# Side-chain edits to a minibinder against UPF0102 protein Cla_1413

The target is UPF0102 protein Cla_1413 from Campylobacter lari.

Target sequence: MALSQYLFGIKGEDIACEYLKNKDFEILERNFHSKFGEIDIIAKKDKILHFIEVKSTQGNYEVAYRLDGKKYNKIIKTIEYYFMKHKSNENFQLDLLCVYKDDIKLLENISY

Starting minibinder: QPWEDLSPEEKEEQERDDARDIRDRLELLGMPIDNVLNGDDPGKALDALGAFIQRFINFLANMRRRLPPRVFRRIVAAVAAGDVESDEEERRRR

All structures and outcomes here are computed rather than measured, so every statement about binding is a prediction.

## 1. R55Q

With R55Q, in the binder's second helix, the variant ranks far lower than the starting design, which remains the reference, the best design so far. R55 lies against the target's E80, F83 and F92 and forms a salt bridge with E80. With glutamine, the binder cannot be placed reliably. Being shorter and neutral, glutamine probably fails to offer arginine's combination of reach and positive charge.

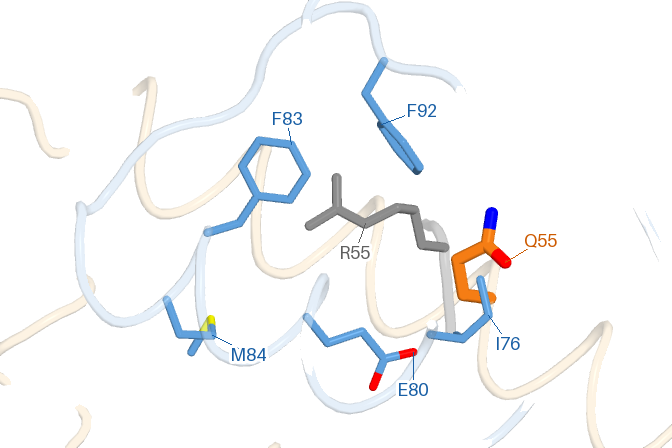
R55Q beside target I76, E80, F83, M84 and F92, with the old side chain gray, the new one orange and target residues blue. Only one of the repeated predictions is pictured each time, with dashes for its possible hydrogen bonds; only those that persist from model to model count as bonds in the text.

## 2. D21R

D21R, in the first helix, ranks far lower and is discarded. The binder's D21 rests on target N73, hydrogen-bonds to it and forms a salt bridge with target K77. The arginine variant has no dependable binding pose. A likely cause is that a long, positive side chain replaces a short, negative one beside a lysine, turning attraction into repulsion.

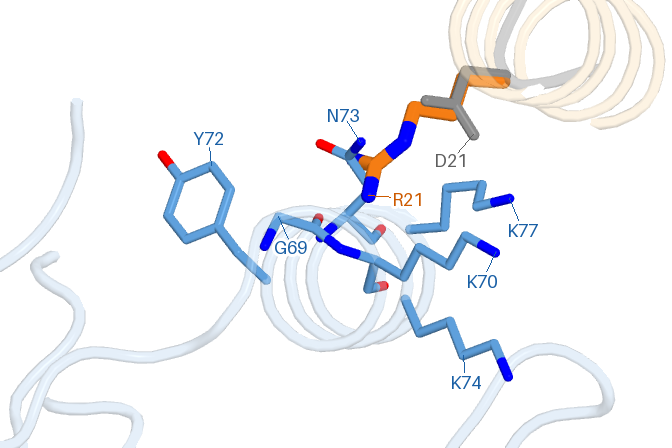
D21R, overlaid on the earlier design's pose, near target K70, N73, K74 and K77.

## 3. A48V

The second-helix edit A48V ranks higher, and this variant becomes the reference. Alanine contacts only K87 of the target, whereas valine also reaches M84 and S88. Its branched, nonpolar side chain plausibly fills space where the target's helix gives way to a loop. Elsewhere, binder L28 shifts from target E80 to M84, binder R25 loses its salt bridge to E80, and binder N35 leaves K87.

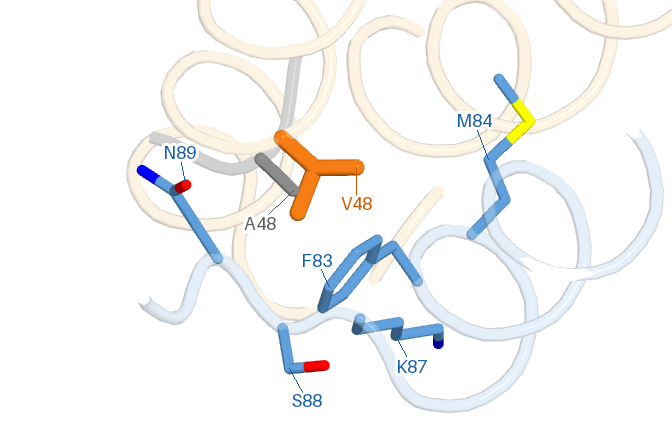
A48V with target F83, M84, K87, S88 and N89.

## 4. E90R

E90R, in the fourth helix, leaves the ranking essentially unchanged and is not kept. The binder's glutamate only grazes target K70, and arginine puts a like charge near that lysine. Unlike the charge reversal at position 21, this one is tolerated, perhaps because flexible side chains at the rim of an interface can move apart.

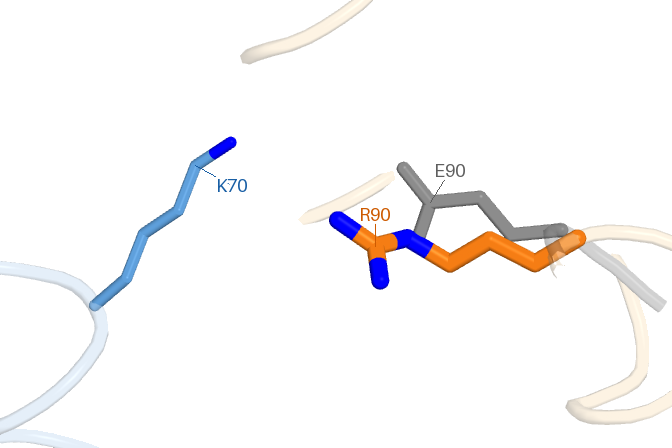
E90R near target K70.

## 5. A51S

The variant carrying A51S ranks level with the reference, which stays in place. In the binder's second helix, A51 makes only slight contact with target N89, and serine adds a hydrogen bond to it. Such a bond may gain little, since both partners could otherwise bond to water.

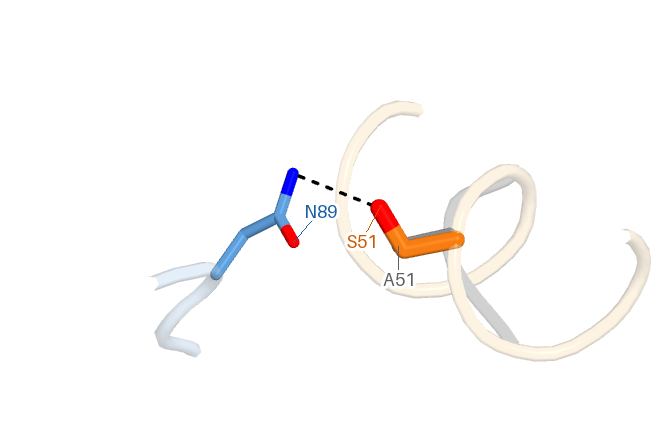
A51S beside target N89.

## 6. D17E

Lengthening a first-helix acid through D17E makes no real difference to the ranking, so aspartate stays. The binder's D17 forms a salt bridge with target K70, while glutamate lies against the lysine without that pairing. Either the new contact compensates or the bridge contributes little.

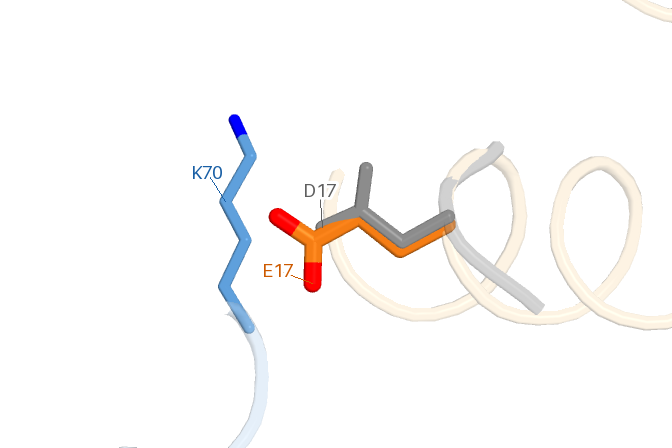
D17E beside target K70.

## 7. D17G

D17G also ranks about the same as the reference and is set aside. Glycine gives up the salt bridge to target K70 and keeps no consistent contact with the target. Taken with the glutamate variant, this suggests that the predicted interface depends little on the side chain at binder position 17.

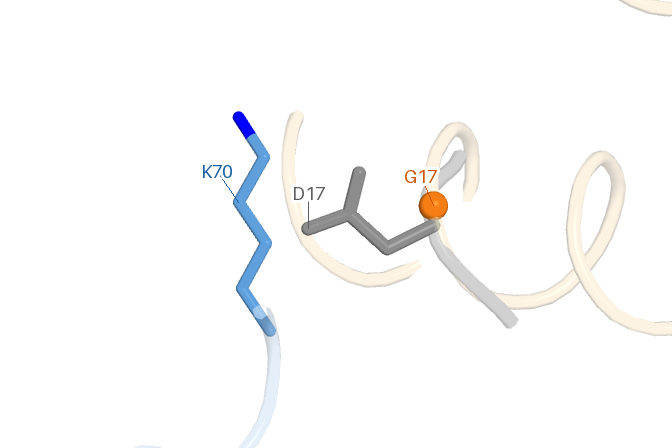
D17G near target K70.

## 8. E27D

No clear change in rank follows E27D, and the reference is retained. From the binder's first helix, E27 forms a salt bridge with K35 in a target loop. Aspartate has the same charge but is one carbon shorter and makes no lasting contact. This bridge, too, appears dispensable.

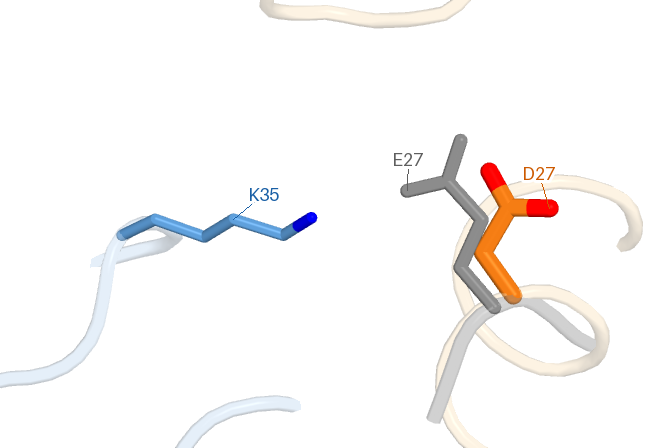
E27D near target K35.

## 9. D47N

With D47N, in the second helix, the ranking holds steady and the edit is dropped. Aspartate and asparagine alike only brush target N89. The edit removes a charge while preserving shape, at a binder position that seems too peripheral for the charge to matter.

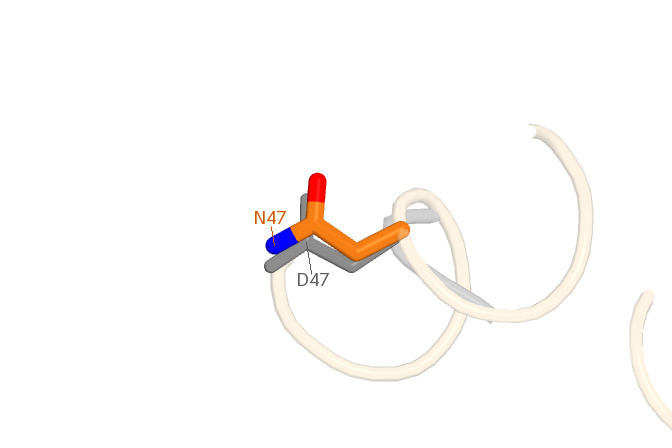
D47N, with no target residue close enough to be drawn.

## 10. R55M

R55M ranks far lower than the reference and is rejected. Here the binder's arginine lies against target E80 and F92 and pairs with the charge of E80. With methionine, no trustworthy pose emerges. Neither polar glutamine nor long, nonpolar methionine stands in for arginine, which points to its charged tip as important, although its shape may also count.

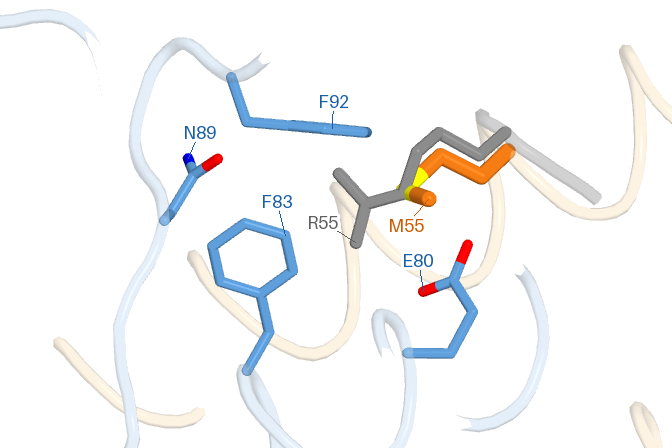
R55M, overlaid on the earlier design's pose, with target E80, F83, N89 and F92.

## 11. F52N

Introducing F52N into the second helix gives a variant that ranks far lower, so phenylalanine stays. The binder's ring covers target E80 and M84, whereas asparagine scarcely reaches E80. Binder L28 also loses M84, and R55 loses target F92. Binder R25 regains its bridge to E80 and, with L28, settles against target K77, evidently without making up the loss. The small polar residue probably leaves a gap in the nonpolar center of the interface.

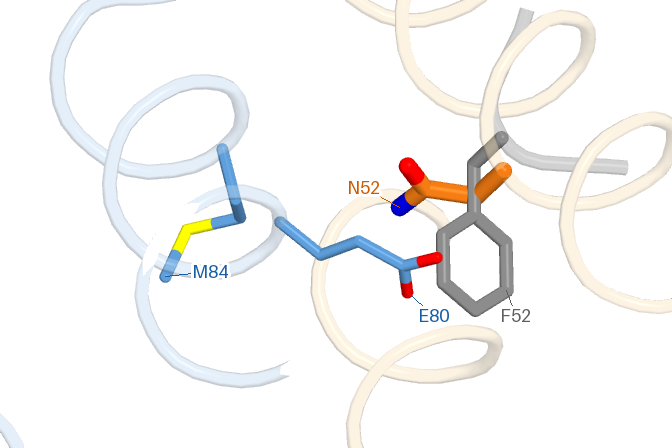
F52N beside target E80 and M84.

## 12. P32F

P32F, in the first helix, ranks higher and is carried forward with A48V as the new reference. Proline touches target M84 alone, while phenylalanine spans F83 and M84. The larger side chain probably buries more of this nonpolar patch, and removing proline may also relax the helix.

Neighboring contacts adjust. Binder L28 moves from target M84 to K77, E27 settles against target K35, and R20 approaches the like charge of target K70. Binder E13 loses its bridge to K70, and K44 leaves target K87.

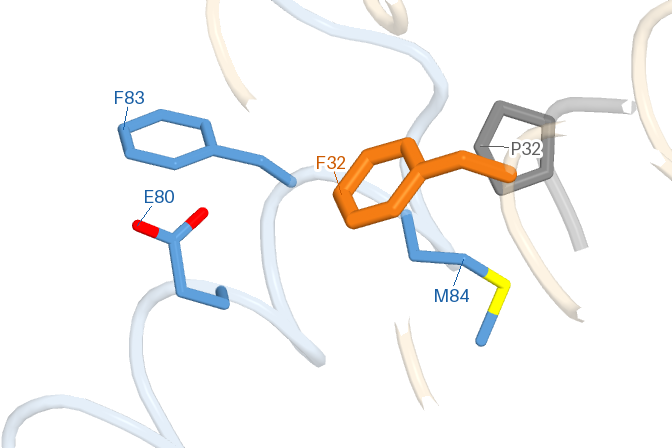
P32F with target E80, F83 and M84.

## 13. F32Y

Adding a hydroxyl through F32Y produces a comparable rank, and phenylalanine is retained. Tyrosine still lies against target F83 and M84, and adds hydrogen bonds to the side chain of E80 and the backbone of E80 and M84. Binder E13 also recovers its bridge to target K70. The cost of taking these polar groups out of water may cancel what the bonds provide.

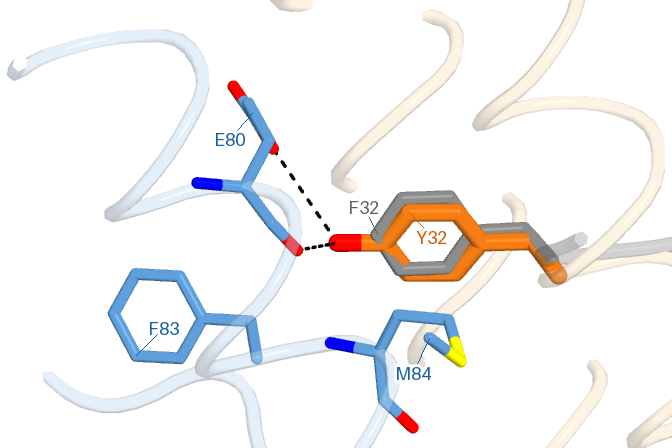
F32Y with target E80, F83 and M84.

## 14. D24S

The first-helix edit D24S ranks on a par with the reference and is not adopted. Serine, like aspartate, sits against target F36 and K77, but a hydrogen bond to K77 replaces the salt bridge. Elsewhere, binder D87 reaches F36, E13 pairs with target K70, and R20 nears the like charge of K77, while E27 and L28 lose their packing against target K35 and K77, respectively. A small polar residue seems sufficient here, perhaps because binder D21 still supplies a negative charge to K77.

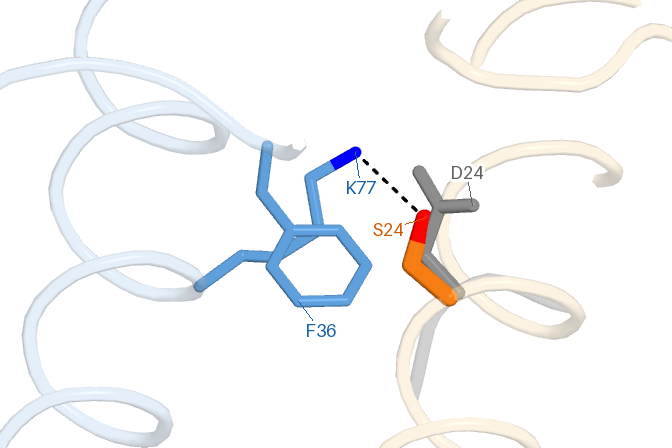
D24S with target F36 and K77.

## 15. F32M

F32M neither raises nor lowers the rank appreciably, so the reference stands. Methionine contacts target E80 and M84, and binder V48 picks up F83. Binder K44 and E13 regain target K87 and K70, respectively, while M31 leaves target Y81 and N35 loses both K87 and its hydrogen bond to the backbone of M84. With phenylalanine, tyrosine and methionine ranking alike, position 32 appears to favor a sizable, largely nonpolar side chain, aromatic or not.

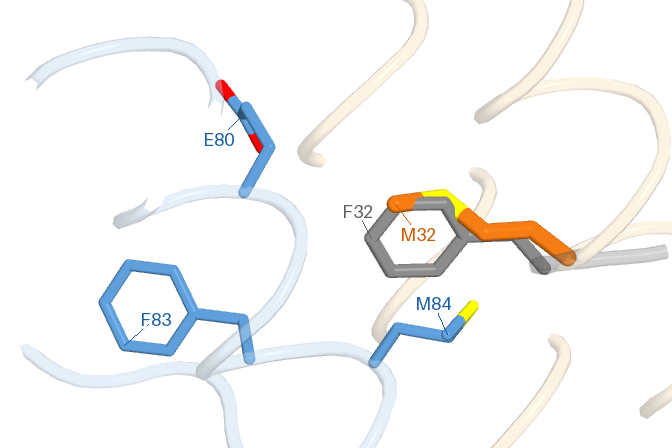
F32M with target E80, F83 and M84.

## 16. L28F

The variant with L28F, in the first helix, ranks far lower and is discarded. Leucine and phenylalanine contact the same target residues, F36, K77, E80 and Y81, so these contacts do not explain the drop. Nearby, binder D21 gains packing against K77, but E27, M31 and N35 lose theirs against target K35, Y81 and K87, respectively. The rigid ring may be too bulky for the site and nudge the helix out of place.

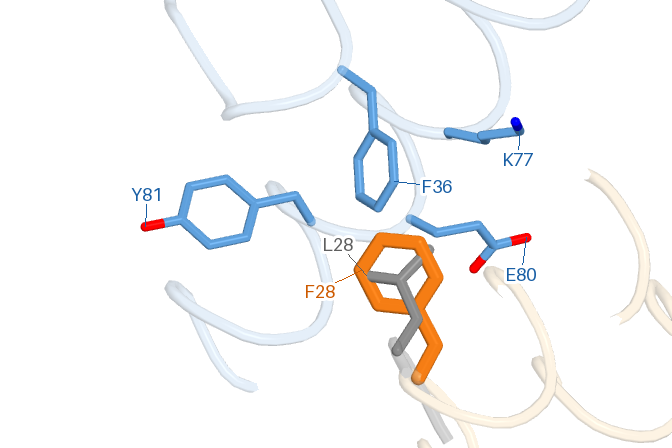
L28F among target F36, K77, E80 and Y81.

## What the predictions favor

The best design overall carries P32F/A48V. It ranks far higher than the starting design, and its interface is predicted with confidence.

Final sequence: QPWEDLSPEEKEEQERDDARDIRDRLELLGMFIDNVLNGDDPGKALDVLGAFIQRFINFLANMRRRLPPRVFRRIVAAVAAGDVESDEEERRRR

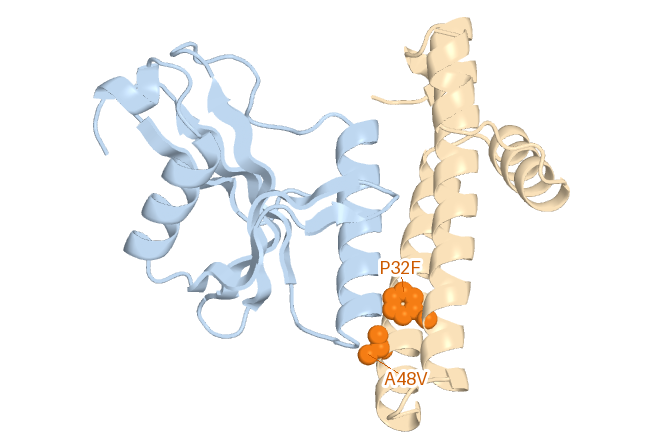
The final complex, with the target pale blue, the binder pale orange and the side chains that differ from the start as orange spheres.

The predicted interface centers on the target helix running from N73 to M84, which the binder's first two helices engage. At its N73 and K77 end, the predictions favor an acid at binder position 21, while position 24 accepts aspartate or serine. Around target E80, they favor arginine at binder position 55, which also reaches target F83 and F92, and a large hydrophobic residue such as phenylalanine at 52. Leucine suits position 28, against target F36 and Y81.

Both gains come from fuller nonpolar contact near target F83, M84 and the following loop, through a sizable side chain at binder position 32 and valine at 48. Extra hydrogen bonds from positions 32 and 51 bring no clear predicted benefit, and the edits at 17, 27, 47 and 90 matter little. The changes to avoid are arginine at 21, a neutral replacement for R55, a small polar residue at 52 and the added bulk of phenylalanine at 28.